# Editing a minibinder against dephospho-CoA kinase

The target was dephospho-CoA kinase from *Dialister*.

Target sequence: MFIIGLTGGIGTGKSIVSNYMQTLQIPVIDADKITREIQEQDRSLLCQLSQIFGKCILNEKGTLNRAILSEIVFSDENKLAQLNRVMHPAIWRQIEKLLKKYMEQEVPLVVLDIPLLIEVGWHHYVDSVWVVSIPLQLQIARVVERDRIDKEQALLRIKQQMSTREKQLYADVVIDNSQTMEKTQQQVDEELEKIPGFTWGK

Starting binder: RRRRRLRRRLLRRLRRRNGNDDISEEFVERMFRRPERLMEEYKNAKDNPPVREEVRPKIYQLRFAFFIFYGEDALEYLPFPD

Folding the sequences together gives this model.
């Protein structure tokens, strides 16, 4: 099974790429969704968190009080580190469970949609790193339009991420989303054709 | 002033996204104080690579926790310097 790690900066349109791949019936593992789901559903994780941070982080129904937990960890650097040491393996274990399921189903290709793929070092676990990119001026314009903010604010948000240039240093594939959706999709198609044993339209 | 307006917009987006969190404006302001302090340390250490390498993991830890609680969209509001 071939594993693509998909990432991209603010305003690059990464969702256009992931949505297109879904229309090709390629499984997309959404790390944002997994992270939310395990906080709601993983009883072992919740038990572990309550042992570290106190029972106050659990509601009467035994669900996570995210407001209380977030206030604790953002107020204390050491508790923030403890949270991450628990959460990183928990999220990755759920990703691995889904990957194992797709391998058993003989799925030829899976996409990991992970916003912090490179920053957390998980790019080492994928077969190909794909970065969605656009020119800086276009990225600024898209953030201005999307968020209804001025150019200075848009540039500040863009600069608050790992730079597109820095992310591209880790990329095996760069998808240019500066032109039409059809040209972006064509690049995806061309790169998918290079993957051994992958056939499409099935 | 402009930062406060931006943080208020973030607060409204985070509340809508999570649907069940009562996130205070004061809490959002505290959330940005530590990242802003770390960003300043990182910028001020531009000519001091050992200090930069010490601070960088702390910024990554903040960003990952921000992602855990508020999702991918919230990462747009957490500073990460060049």
């Amino acid at each position: 099974m071939f594993i693509i790690g998909l990432t991209g900066g603010i305003g690059t349109g990464k969702s256009i790429v992931s949505n297109y791949m879904q229309t090709l019936q390629i499984p997309v593992i959404d790390a944002d969704k997994i992270t939310r789901e395990i906080q709601e559903q993983d009883r072992s994780l919740l038990c572990q968190l309550s042992q570290i941070f106190g029972k106050c982080i659990l509601n009467e129904k035994g669900t996570l009080n995210r407001a209380i937990l977030s206030e604790i960890v953002f107020s204390d650097e050491n508790k923030l580190a403890q949270l991450n040491r628990v959460m990183h393996p928990a999220i990755w274990r759920q990703i691995e469970k889904l990957l194992k399921k797709y391998m058993e189903q003989e799925v030829p290709l899976v996409v990991l949609d992970i916003p912090l793929l490179i920053e957390v070092g998980w790019h080492h676990y994928v077969d190909s790193v794909w970065v969605v990119s656009i020119p800086l001026q276009l990225q600024i314009a898209r953030v201005v339009e999307r968020d209804r903010i001025d150019k200075e604010q848009a540039l500040l948000r863009i600069k608050q991420q790992m730079s597109t240039r820095e992310k591209q240093l880790y990329a095996d594939v760069v998808i240019d989303n500066s032109q039409t959706m059809e040209k972006t999709q064509q690049q995806v198609d061309e790169e998918l054709e290079k993957i051994p044993g992958f056939t499409w339209g099935k | 002033r402009r930062r406060r307006r931006l943080r208020r917009r973030l607060l409204r987006r985070l509340r809508r996204r999570n649907g069940n969190d009562d996130i205070s404006e004061e809490f959002v302001e505290r959330m940005f104080r530590r990242p802003e302090r770390l960003m300043e340390e990182y910028k001020n250490a531009k000519d001091n690579p050992p200090v930069r390498e010490e601070v960088r993991p702390k910024i990554y830890q903040l960003r990952f926790a921000f992602f855990i609680f508020y999702g991918e969209d919230a990462l747009e509001y957490l500073p990460f310097p060049d």

All structures and all effects of edits described here were computed predictions, not measurements.

## 1. L6Q and Y77K

For the L6Q/Y77K variant, predicted affinity held steady. Binder Gln6 reached target Ile149, while position 77 left target Arg157 for Asp147, placing its new positive charge near target Arg146. These changes may have balanced out, and the starting binder remained the working design.

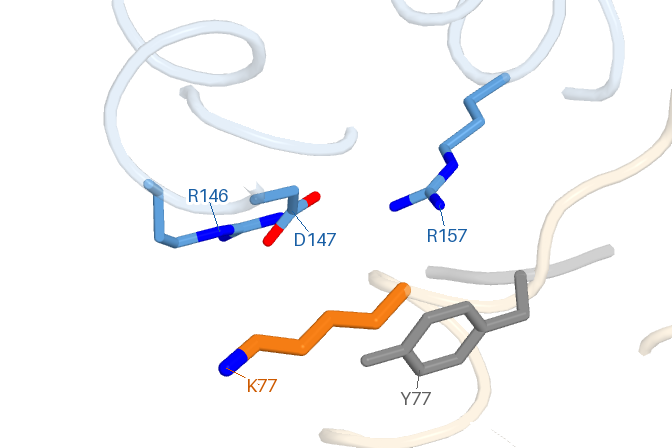
Y77K near target Arg146, Asp147 and Arg157, with the old binder overlaid on the new pose (old side chain gray, new orange, target blue). Dashes in these pictures mark polar contacts in a single prediction; the text counts only contacts that most of the models share.

## 2. Y60E and D82Q

For Y60E with D82Q, the predicted binding verdict was favorable. Binder position 60 gave up its contact with target Glu119. At the binder's tail, Asp82 had only grazed target Lys159, whereas Gln82 hydrogen-bonded to the target backbone at Lys159 and Gln161. The amide may have anchored the tail, though neither edit was tested alone. Both were kept.

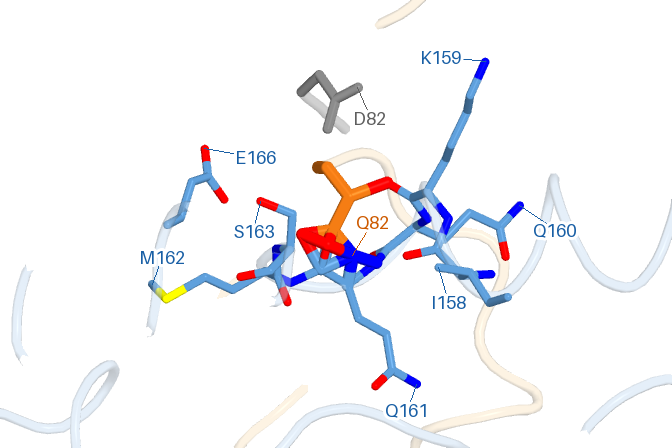
D82Q beside the target stretch from Ile158 to Ser163.

## 3. R9A and F69R

R9A and F69R were evaluated together, and the computed call was strongly unfavorable. Binder Arg9 had formed a salt bridge with target Asp147, and binder Phe69 had nestled among target Leu69, Val73, Phe74 and Leu83. The variant could not be placed reliably, so its contacts are unknown, but a charge in that nonpolar patch was plausibly costly. Both edits were dropped.

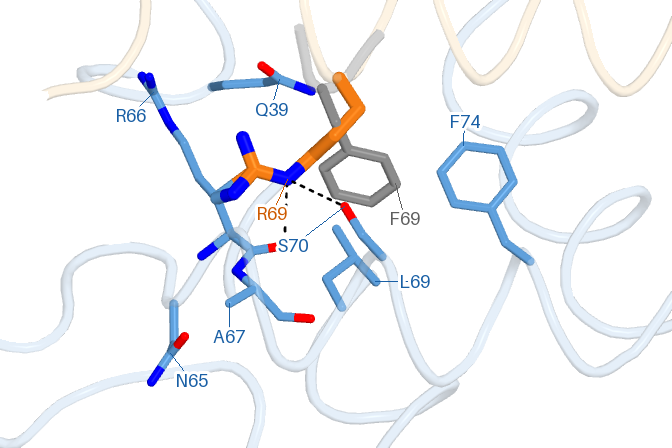
F69R with target Arg66, Leu69, Ser70 and Phe74.

## 4. R2E and R17K

With R2E and R17K in place, the binder was predicted to match the working design. In its first helix, position 2 still touched target Gln153, and Lys17 preserved the salt bridge to target Asp32, suggesting that either positive side chain could serve. Neither edit was kept.

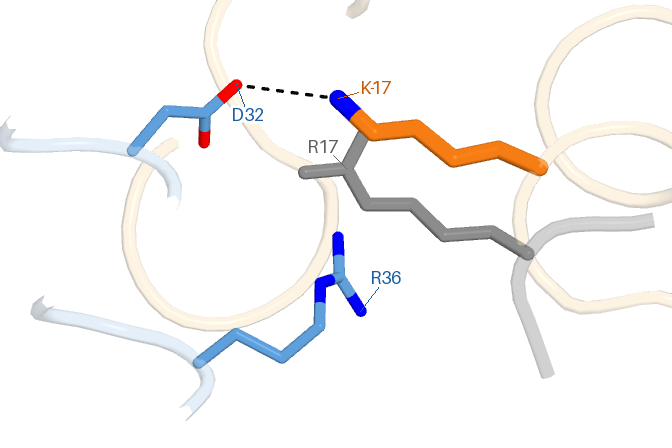
R17K beside target Asp32 and Arg36.

## 5. L6E and F80Y

For the L6E/F80Y variant, predicted affinity improved. Binder Glu6 turned a marginal contact with target Arg157 into a salt bridge. In the binder's tail, Tyr80 settled against target Glu119, Gln161 and Met162 and made a backbone hydrogen bond with Gln160, where phenylalanine had made only light contact. Either edit could explain the gain, and both were carried forward.

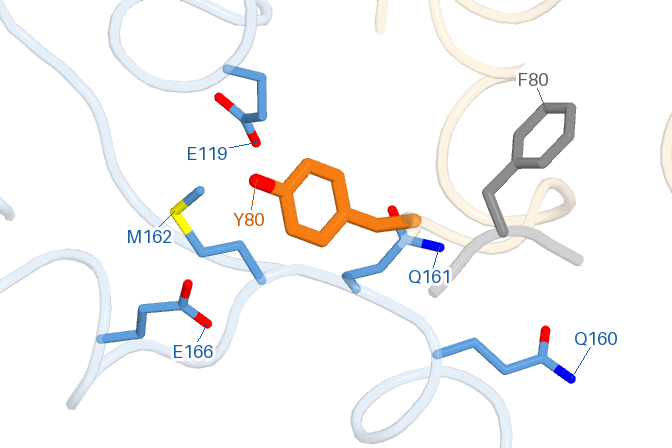
F80Y near target Glu119, Gln160, Gln161 and Met162, with the old binder overlaid on the new pose.

## 6. R63T and A65Y

The modelled verdict on R63T with A65Y was unfavorable. Binder position 63 traded a hydrogen bond to target Gln161 for contact with Leu116. Binder Tyr65 retained alanine's contacts with target Phe74 and Leu80, adding Val73 and hydrogen bonds to Ser70. The contacts alone did not explain the decline, though the larger ring may have crowded the site. The pair was discarded.

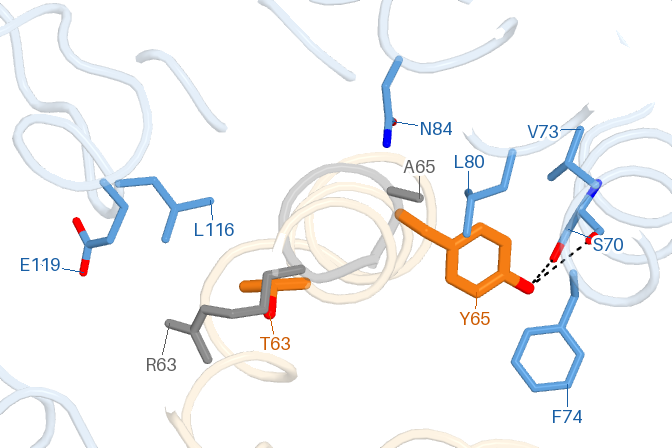
A65Y and R63T with target Ser70, Phe74, Leu80 and Leu116.

## 7. R63K and F64T

R63K and F64T were assessed for their effect on binding, and the prediction was strongly unfavorable. Binder Lys63 also exchanged the bond to target Gln161 for contact with Leu116. Binder Phe64 had lain against target Asn84, His88 and Ile91; threonine hydrogen-bonded to Asn84 but no longer reached Ile91. Losing the broad nonpolar ring was a likely cost, though not isolated. Neither edit was retained.

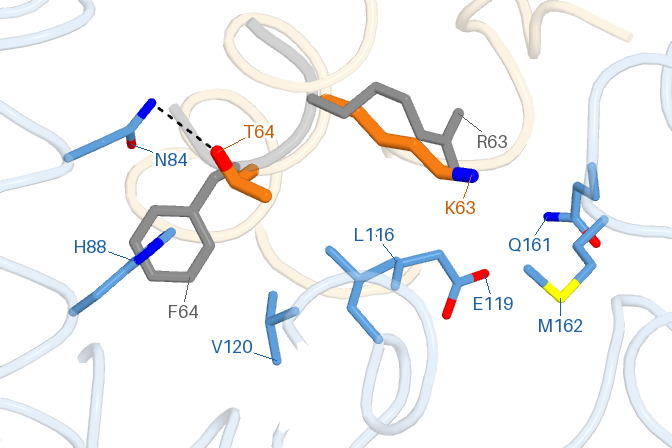
F64T and R63K with target Asn84, His88, Leu116 and Gln161.

## 8. R34M and F67W

With R34M and F67W in place, the binder was predicted to outperform the working design. Binder Met34 gave up a salt bridge to target Glu77 but lay along target Phe74 through Glu77. Binder Trp67 kept target Thr35 and Pro115, added Ala31, Leu116 and Trp122, and hydrogen-bonded to Asp32. Tryptophan's larger ring and NH donor seemed suited to this mixed surface, although methionine may have contributed. Both edits were adopted.

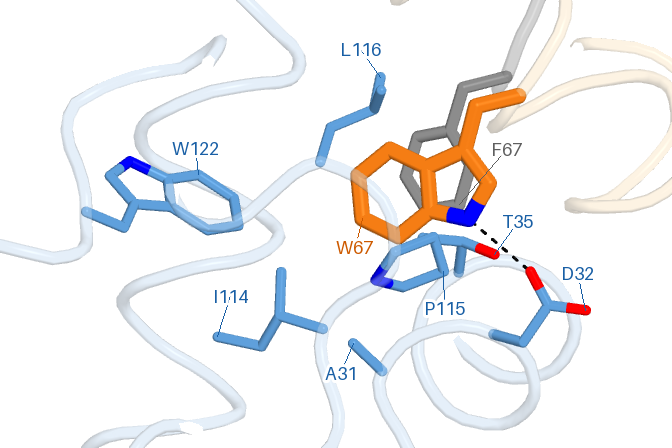
F67W among target Ala31, Asp32, Pro115, Leu116 and Trp122.

## 9. E6K and F69I

For the E6K/F69I variant, predicted affinity declined. Reversing the charge at binder position 6 removed the salt bridge to target Arg157. Binder Ile69 stayed in the nonpolar patch but lost target Ser70 and Val73. Either loss could have mattered, and the working design stood.

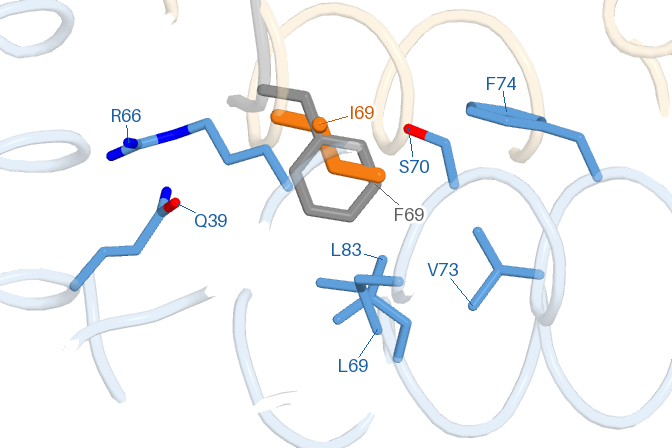
F69I with target Leu69, Ser70, Val73, Phe74 and Leu83.

## 10. R63L and Y70F

For R63L with Y70F, the computed verdict was neutral. Binder Leu63 lost the hydrogen bond to target Gln161, and binder Phe70 exchanged the one to target Ser70 for contact with Phe74. Neither bond appeared essential. The edits were not kept.

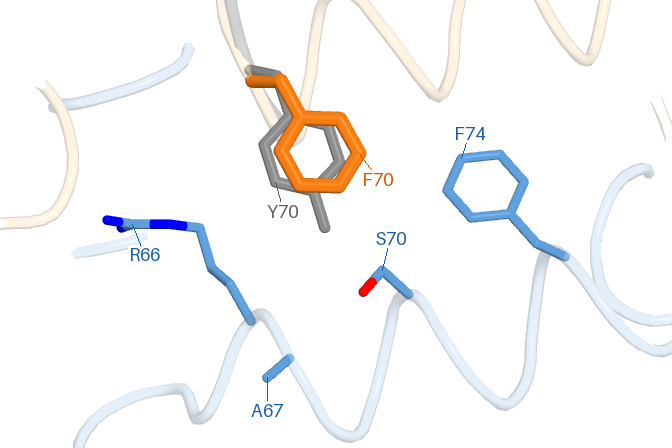
Y70F near target Ser70 and Phe74.

## 11. F69L and E76Q

F69L and E76Q were evaluated together, and the predicted effect was neutral. Binder Leu69 still met target Leu69, Ser70 and Phe74, but not Val73 or Leu83. Binder Gln76 replaced salt bridges to target Arg146 and Arg157 with hydrogen bonds to Arg157 and Gln160. A loss at one site may have masked a gain at the other. The working design was unchanged.

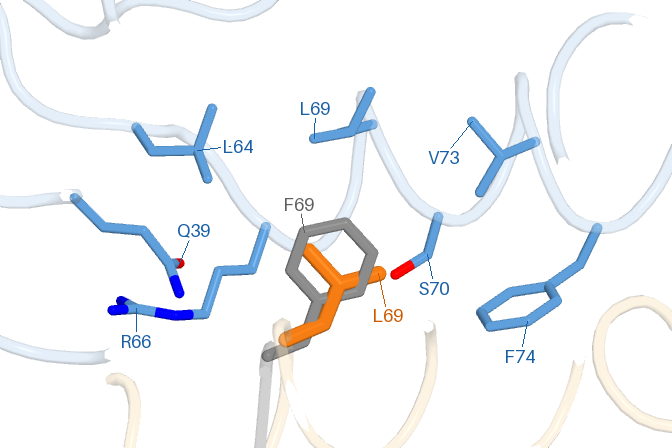
F69L with target Arg66, Leu69, Ser70 and Phe74.

## 12. M31E and E76L

With M31E and E76L in place, the binder was predicted to underperform the working design. Binder Glu31 hydrogen-bonded to target Ser70 but set a charge against Phe74, where methionine had rested. Binder Leu76 touched target Ile10, Arg157 and Ile158 without glutamate's salt bridges. Each side chain may have been mismatched in polarity, and both were dropped.

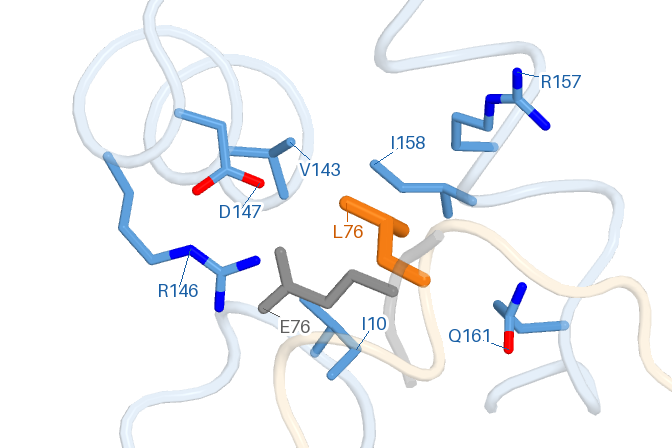
E76L among target Ile10, Arg146, Arg157 and Ile158.

## 13. E72D and L75F

For the E72D/L75F variant, predicted affinity fell sharply. Binder Asp72 lost the salt bridge to target Lys14 and sat near the like-charged Asp32, suggesting that glutamate's reach mattered. Binder Phe75 kept target Leu116 and added Pro115, but lost a backbone hydrogen bond to Gln161. The effects could not be separated, and neither edit was kept.

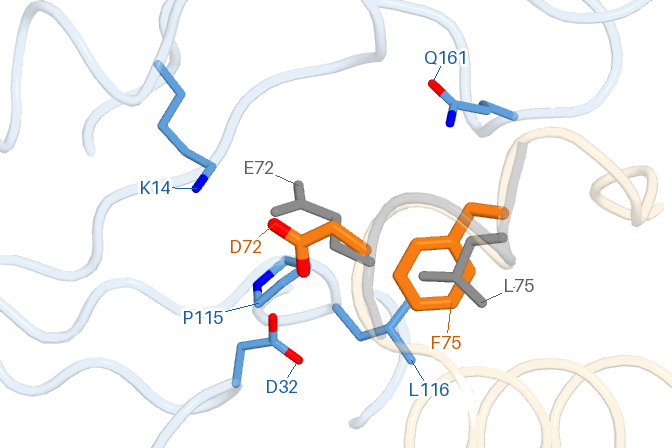
L75F and E72D with target Lys14, Asp32, Pro115 and Leu116.

## 14. E76Q and L78F

The predicted verdict on E76Q with L78F was favorable. Binder Gln76 replaced its salt bridges with hydrogen bonds to target Arg146 and Arg157, bonded to Gln160 through its backbone, and removed a negative charge near Asp147. Binder Phe78, like leucine, only skimmed the target. The contacts pointed toward Gln76, but it had brought no net gain alongside F69L, so credit remained uncertain. Both edits were adopted.

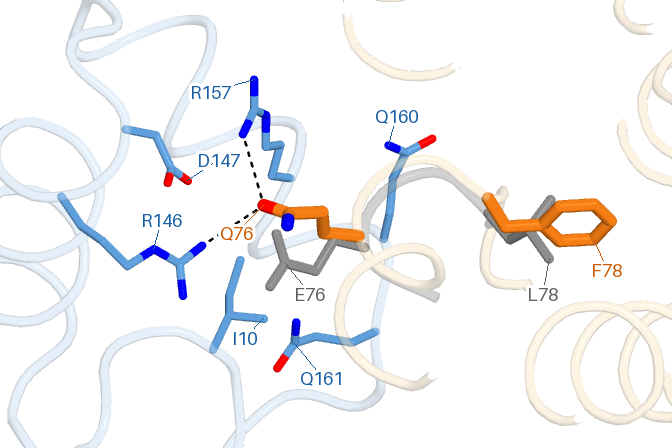
E76Q and L78F with target Arg146, Asp147, Arg157 and Gln160.

## 15. L10F and F66L

L10F and F66L were assessed together, and the computed call was unfavorable. Binder position 10 had no stable target contact before or after, and position 66 still touched target Phe74. The contacts left the decline unexplained; weaker ring packing or a disturbed binder core was possible. The pair was discarded.

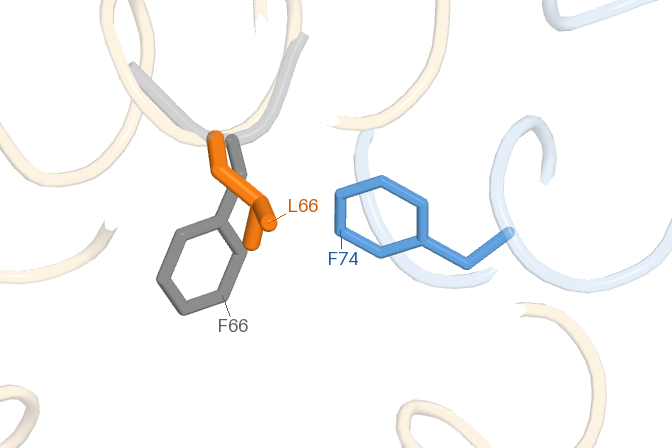
F66L beside target Phe74.

## 16. N18Y and K58R

With N18Y and K58R in place, the binder was predicted to match the working design. Binder Tyr18 leaned on target Arg66, which asparagine had only brushed, and binder Arg58 preserved the salt bridge to target Glu77. Losses elsewhere, including binder Arg37's bridge to that glutamate, may have offset any gain. Neither edit was kept.

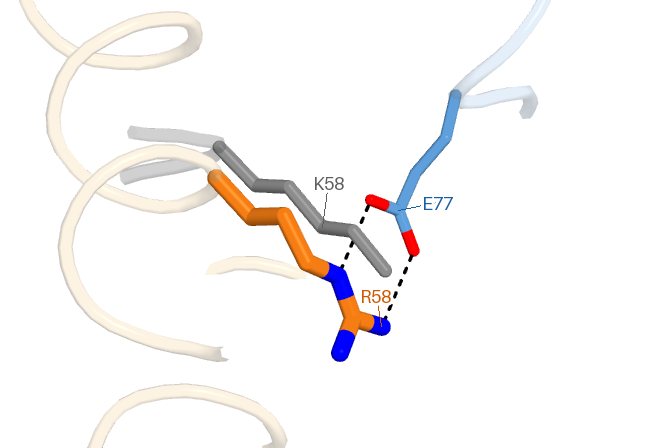
K58R beside target Glu77.

## Final design

Variant 14 was the best overall, with predicted binding far better than at the start. It carried L6E, R34M, Y60E, F67W, E76Q, L78F, F80Y and D82Q.

Final sequence: RRRRRERRRLLRRLRRRNGNDDISEEFVERMFRMPERLMEEYKNAKDNPPVREEVRPKIEQLRFAFWIFYGEDALQYFPYPQ

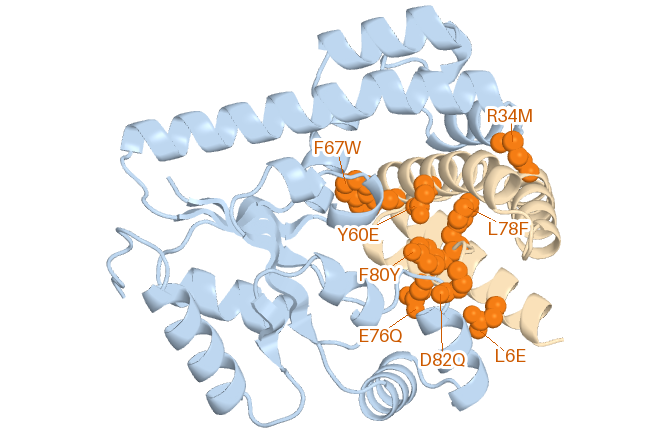
The final complex, with the target pale blue, the binder pale orange and side chains that differ from the start as orange spheres.

## What the target wants from a binder

Because edits came in pairs, preferences at single positions are inferences. The predictions favored a largely nonpolar face on the binder's third helix: Phe64 against target His88 and Ile91, Trp67 between target Asp32 and Trp122, a small residue at 65, and Phe66 and Phe69 around target Phe74. Leucine was tolerated at binder position 69 alongside E76Q. Binder Met31 and Met34 flanked the same target ring.

Around that core, they favored binder Glu72 reaching target Lys14, binder Glu6 and Gln76 engaging target Arg157, and binder Tyr80 and Gln82 lying along target Lys159 to Met162.

The predictions argued against variants with a charge at binder position 31 or 69, lysine at 6, isoleucine at 69, a small polar residue at 64, added bulk at 65 or 75, a shorter acid at 72, or leucine at 66 or 76.